# Mutating an antibody Fv against an IrrE N-terminal-like domain

The target is an IrrE N-terminal-like domain-containing protein from a Caulobacteraceae bacterium.

Target sequence: MAEDHDITIAGQRWLLRFTRLKGRADGWTCYDERPPKMLVDDRLKNGQRLETVLHELAHAVLGSTISEETVTELARVQRRVLWQILRYREVPRGE

Starting Fv, with heavy (H:) and light (L:) chains each numbered sequentially: VH: EVQLQESGPSLVKPSQTLSLTCSVTGDSVTSNFWSWIRKFPGNKLEYMGYIGYFGLIYYHPSLKSRISITRDTSKNQYYLQLNSVTTEDTATYYCARGDLFYWGQGTSVTVSS VL: DIVLTQSPATLSVTPGDSVSLSCRASQSIKFKLHWYQQKSHESPRLLIKYADELASGIPSRFSGSGSGTDFTLSINSVETEDFGMYFCQQGFDGPRTFGGGTKLEIK

A model of the two together, with the target as the first chain:
Amino acid sequence: MAEDHDITIAGQRWLLRFTRLKGRADGWTCYDERPPKMLVDDRLKNGQRLETVLHELAHAVLGSTISEETVTELARVQRRVLWQILRYREVPRGE
Amino acid sequence: EVQLQESGPSLVKPSQTLSLTCSVTGDSVTSNFWSWIRKFPGNKLEYMGYIGYFGLIYYHPSLKSRISITRDTSKNQYYLQLNSVTTEDTATYYCARGDLFYWGQGTSVTVSS
Amino acid sequence: DIVLTQSPATLSVTPGDSVSLSCRASQSIKFKLHWYQQKSHESPRLLIKYADELASGIPSRFSGSGSGTDFTLSINSVETEDFGMYFCQQGFDGPRTFGGGTKLEIK
């Protein structure tokens, strides 16, 4: 079963979904669905999972034509700071 | 249902500013990315730019010095201004919603003396 | 800019024929290639998204394939309402770009 989260971007509901992407990409941002969504491959773990989420989030907020080079660098630097330096980690979903 | 309708002059003289309006119904102009795309004689399509969340703007580099895309959220409209037009700007202009483009009806603009 | 080259420029067919239209990208765009149909005096409409996914309301005689740089739109048993222009568009990087179009016309 896919792991789904609701988030709000610019007052609009978006879906963040972790699911098997069948090798097409690590992640992708779909503006034109209702609700719009960000998909992240559920095999990604740890820092790579974080970096991919940051990559797609940048697309969702900054627009579909922002360069892949810019988005990649932003996500890489954010992962360095959050994962490696500040040691942020996901807390398991719980009660 | 989302509907996009372009409006504006069909004839503009060289060196003037082309101004077009896209009227949007069925969705908020603040809820997605809203683009301008034009089709030249000979069927060449050119992506011109968009206005998106928070008023984020993208302009195609070839047009950056002459293009302006703005919006009026109270009227649920967004606009194209193209300065200093020449006959090479003669085209059908479309507004479009989203990344997978849902297109308006298009409006034909001729730039001629 | 990513250049998309469509071939052929014109394809003349009889209704009932099956056809394939080609779109080639100047660099890999992975699967982010979309196809639009534009009939005379109409706006473009989305046919295929993400290389091979049929858009809502599009007949199953349309299909897409390819990834990376080479993409194909196929129409199985062309119908009279299918004549018109077909454009590919990349959604991968930089300014969105379009192919030059293929005109599908009656023979």

All structures and effects here are computed predictions, and real binding may differ.

## CDR-H2

Q: What does H:F54Y do to the starting design?

A: It brings a predicted gain. The ring still lies against target A10, and the added hydroxyl allows a hydrogen bond to that residue's backbone. Neighbouring H:Y53 also reaches target I9. This candidate becomes the incumbent, the best design so far and the base for further mutations.

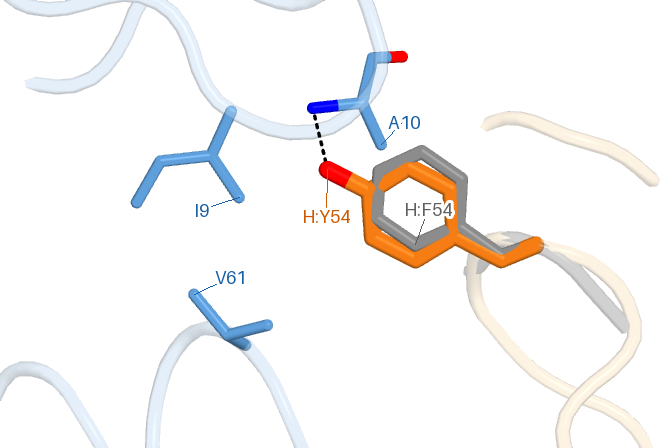
H:F54Y near target I9, A10 and V61, with the old side chain gray, the new one orange and the target's residues blue. Only one of the repeated predictions is pictured each time, with dashes for its possible hydrogen bonds; the text follows the consensus of the predictions, so the two can differ.

## CDR-L1 and CDR-L2

Q: How does L:F31P + L:K32M, in CDR-L1, compare?

A: The pair is predicted to strengthen binding and is carried forward. L:P31 keeps the phenylalanine's contact with target W28 but gives up R24 and A25. L:M32 joins it on W28, where lysine made no lasting contact, plausibly because an uncharged chain suits the indole.

The heavy chain adjusts too: H:R97 gains a salt bridge to target D32, and H:N32 and H:D99 bond to the backbone of target Y31, while H:Y54 loses its new hydrogen bond. Neither mutation can be credited alone.

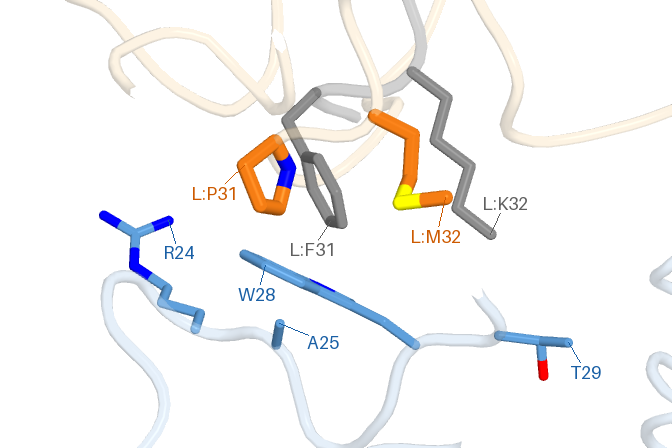
L:F31P + L:K32M beside target R24, A25, W28 and T29.

Q: What about L:Y50W, in CDR-L2?

A: The result is a predicted gain, and a new incumbent. Tryptophan keeps the tyrosine's contacts with target W28 and C30, adding a hydrogen bond to E33 and a backbone hydrogen bond to K22. L:K49 also settles against target E33. The indole probably fits because it offers both a broad face and a hydrogen bond donor.

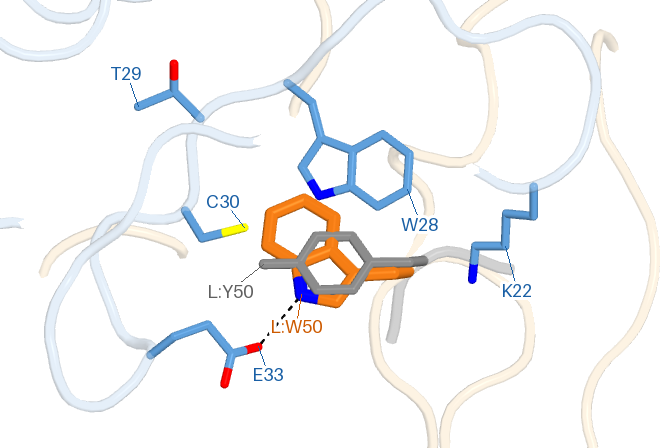
L:Y50W among target K22, W28, T29, C30 and E33.

## CDR-H3 and CDR-L1

Q: What happens with H:G98D, in CDR-H3?

A: A large loss is predicted. The glycine only grazes target Y31 and D32, and the mutant cannot be placed reliably, so its contacts are unknown. Aspartate may crowd the loop, restrict its backbone or repel target D32.

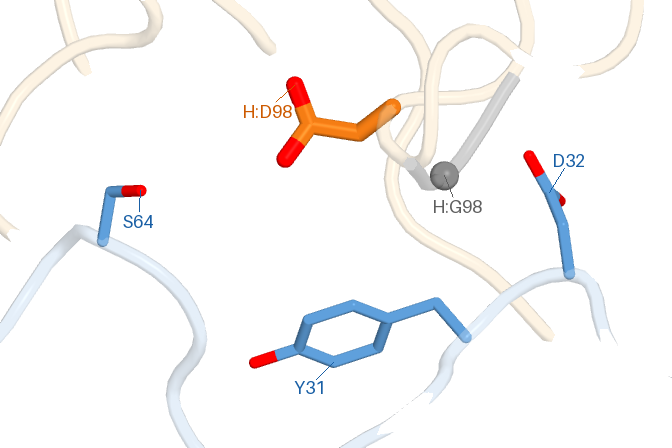
H:G98D overlaid on the incumbent's pose, near target Y31, D32 and S64.

Q: And H:D99S, one position along?

A: This is predicted to weaken binding sharply. The aspartate lies along target C30, Y31 and D32 and bonds to the backbone of Y31 and D32. Serine yields no trustworthy pose. Those bonds seem to outweigh the cost of holding an acid near target D32.

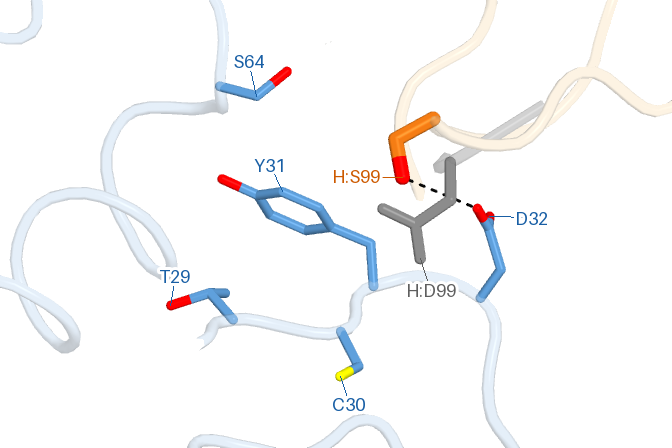
H:D99S with target T29, C30, Y31, D32 and S64.

Q: How does L:K30F, in CDR-L1, fare?

A: It gives a predicted loss. Lysine merely brushes target G27, whereas phenylalanine rests against K22. Across the interface, however, H:Y53 lets go of target W14 and H:Y54 of A10. The new contact may come at the price of shifting the whole Fv.

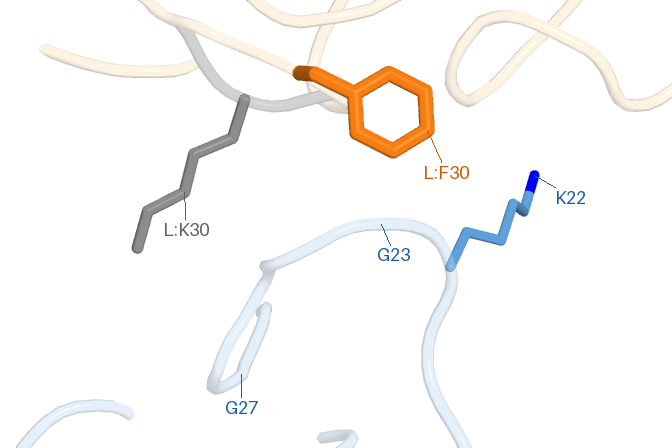
L:K30F near target K22, G23 and G27.

Q: Back in CDR-H3, what does H:F101G do?

A: Predicted binding falls steeply. The phenylalanine leans on target D32 and bonds to it through its own backbone, while the glycine version has no dependable pose. Glycine could in principle make that bond, so the ring probably helps hold the loop in shape.

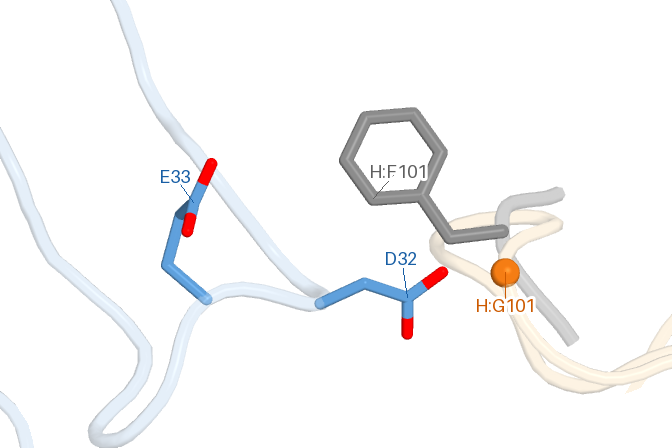
H:F101G overlaid on the incumbent's pose, beside target D32 and E33.

## The heavy-chain loops and CDR-L3

Q: What comes of H:S31N + H:G98D, spanning CDR-H1 and CDR-H3?

A: A large predicted loss follows. H:S31 sits against target Q12 in the incumbent, but this candidate's placement is too uncertain to read. H:G98D alone does similar damage, so the result says little about the asparagine.

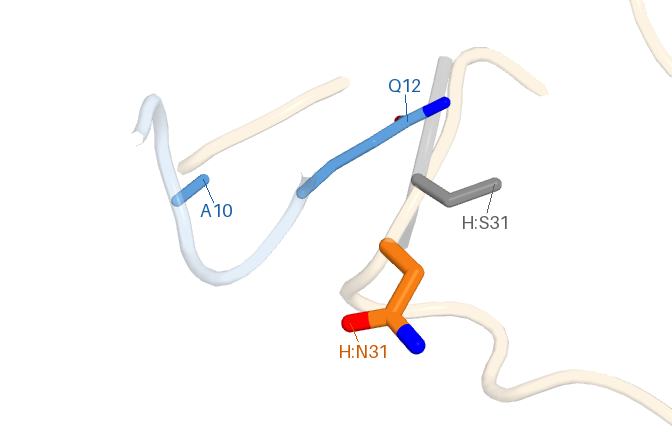
The H:S31N site of this pair, with target A10 and Q12.

Q: What if H:G98D + H:D99S moves the acid one place along CDR-H3?

A: The pair is predicted to weaken binding greatly. Both new residues only skim target Y31. The backbone bonds of H:D99 disappear, as does the salt bridge from H:R97 to target D32, and a new bridge from H:D27 to target R34 does not compensate. The acid's exact position appears to matter.

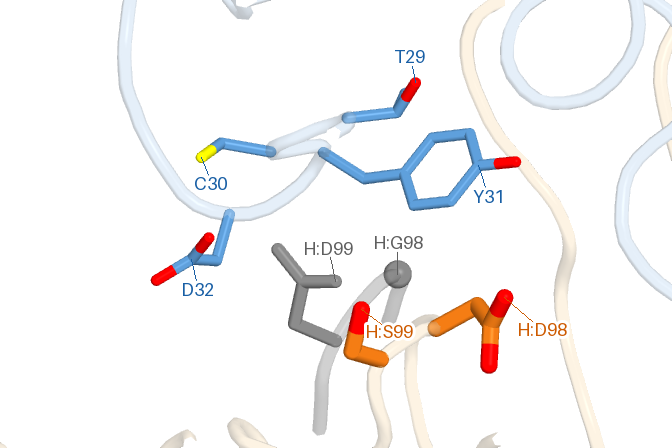
H:G98D + H:D99S along target T29, C30, Y31 and D32.

Q: What is the effect of H:Y53W, in CDR-H2?

A: The predicted loss is large. Tyrosine nestles among target I9, A10, W14 and V61 and hydrogen bonds to W14. Tryptophan still touches I9, A10 and W14, but bonds to the V61 backbone instead. The contacts change too little to explain the drop fully, though the site may favor tyrosine's size and hydroxyl.

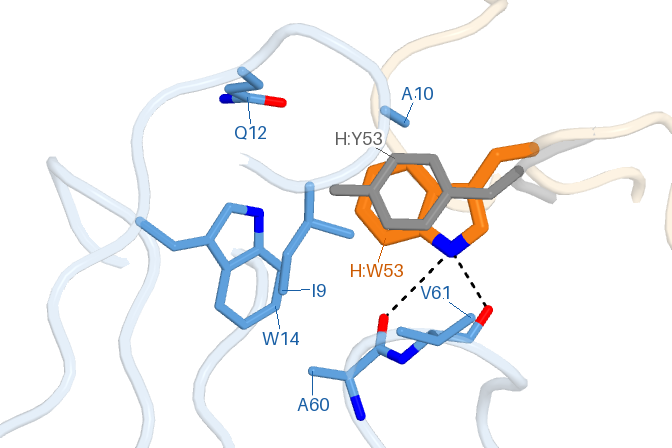
H:Y53W among target I9, A10, Q12, W14, A60 and V61.

Q: How does H:G98D + L:D93S, which involves CDR-L3, compare?

A: It shows a large predicted loss. In the incumbent, L:D93 touches target E68 and bonds to its backbone. The candidate has no reliable pose, and with H:G98D present, the serine's own effect remains unknown.

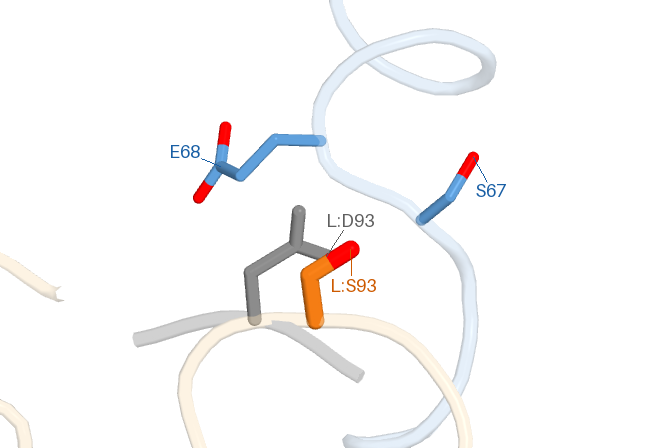
The L:D93S site of this pair, with target S67 and E68.

Q: What does H:S31N do by itself?

A: Predicted binding is essentially unchanged, and the incumbent stays. Asparagine meets target Q12 as serine does, and H:Y53 picks up a hydrogen bond to Q12. Either small polar residue seems acceptable, which points to H:G98D as the cause of the earlier pair's loss.

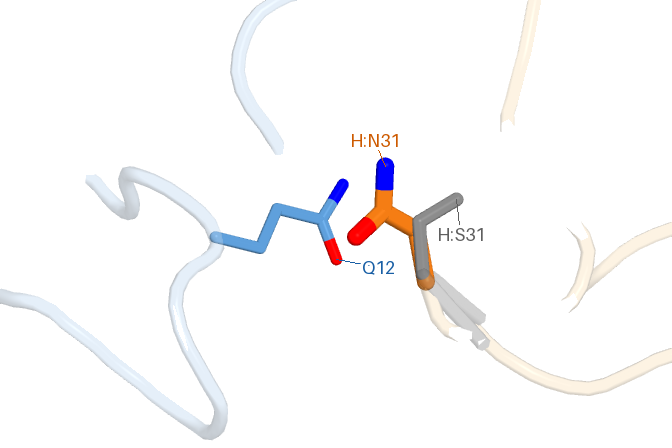
H:S31N beside target Q12.

Q: What follows from H:G98Y + H:F101T, both in CDR-H3?

A: Together they are predicted to weaken binding substantially. H:Y98 lies against target Y31 and hydrogen bonds to S64, but H:T101 hardly reaches D32 and loses the phenylalanine's backbone bond. L:K49 replaces H:R97 as the salt bridge partner of target D32, and H:N32 loses its bond to target Y31. The loop's original fit seems worth more than the new contacts, though the blame cannot be divided.

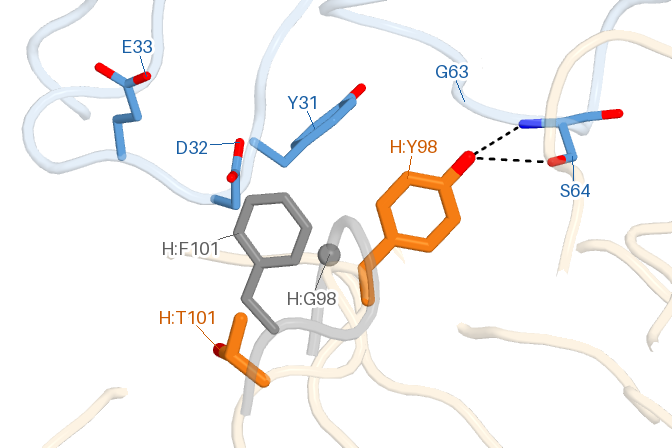
H:G98Y + H:F101T with target Y31, D32, E33, G63 and S64.

## The light-chain framework

Q: What about L:K49Y, just before CDR-L2?

A: A loss is predicted. The lysine forms a salt bridge with target E33, which the neutral tyrosine scarcely touches. L:W50 also loses its bond to E33, and L:D52 its salt bridge to target K22. This framework charge probably steadies the neighbouring loop against the target.

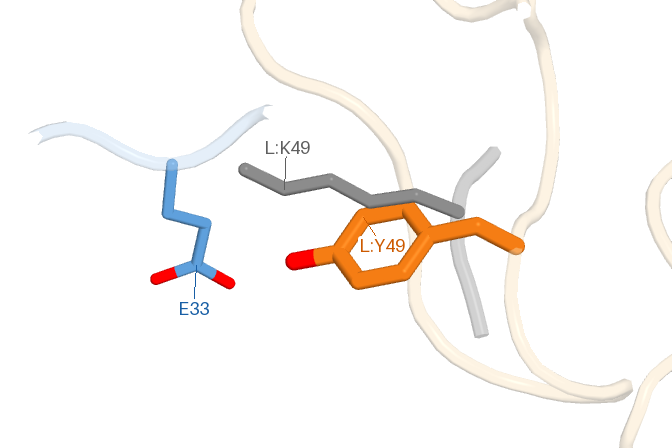
L:K49Y beside target E33.

## CDR-H2 and CDR-H3

Q: How does H:Y54L, in CDR-H2, fare?

A: The prediction stays about level, so tyrosine is retained. Leucine covers target A10 too, while nearby H:Y53 trades its bond to target W14 for one to the A60 backbone. An aromatic ring seems unnecessary here. The tyrosine's early hydrogen bond is already absent in the incumbent, which may be why it is replaceable.

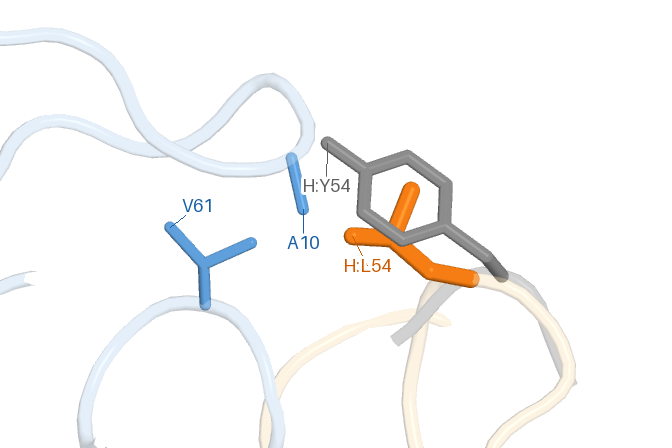
H:Y54L near target A10 and V61.

Q: And H:Y102D, in CDR-H3?

A: It produces a large predicted loss. Tyrosine rests against target D32, whereas aspartate puts a negative charge beside it. The H:R97 salt bridge breaks, and H:N32 and H:D99 lose their bonds to the target Y31 backbone. Repulsion plausibly unsettles the whole patch.

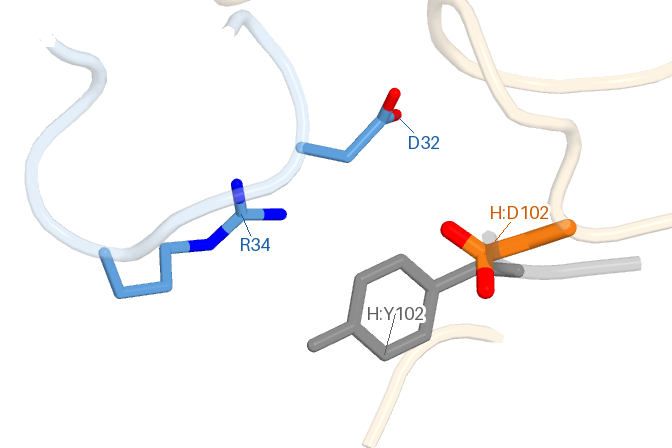
H:Y102D with target D32 and R34.

## What the target wants

The best design carries H:F54Y + L:F31P + L:K32M + L:Y50W. It is a large predicted gain over the start, with moderate confidence in the modelled interface.

Its sequence: VH: EVQLQESGPSLVKPSQTLSLTCSVTGDSVTSNFWSWIRKFPGNKLEYMGYIGYYGLIYYHPSLKSRISITRDTSKNQYYLQLNSVTTEDTATYYCARGDLFYWGQGTSVTVSS VL: DIVLTQSPATLSVTPGDSVSLSCRASQSIKPMLHWYQQKSHESPRLLIKWADELASGIPSRFSGSGSGTDFTLSINSVETEDFGMYFCQQGFDGPRTFGGGTKLEIK

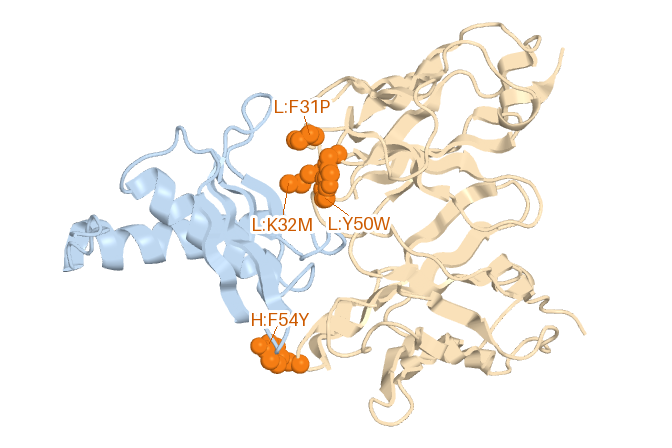
The final complex, with the target pale blue, the binder pale orange and side chains that differ from the start as orange spheres.

The predictions favor an intact CDR-H3 against target C30, Y31 and D32: H:R97 for the salt bridge, glycine at H:98, aspartate at H:99 for bonds to the target backbone, and aromatics at H:101 and H:102. Around target W28, they favor L:P31 and L:M32 as a pair, plus tryptophan at L:50, with a positive L:K49 facing target E33.

At the patch formed by target I9, A10 and W14, tyrosine is preferred to tryptophan at H:53. There is more freedom at H:54, which takes tyrosine or leucine, and at H:31, which takes serine or asparagine.

The predictions argue against new acids near target D32, against shrinking H:D99 or H:F101, and against adding bulk, as at L:30, when the new contact costs established ones.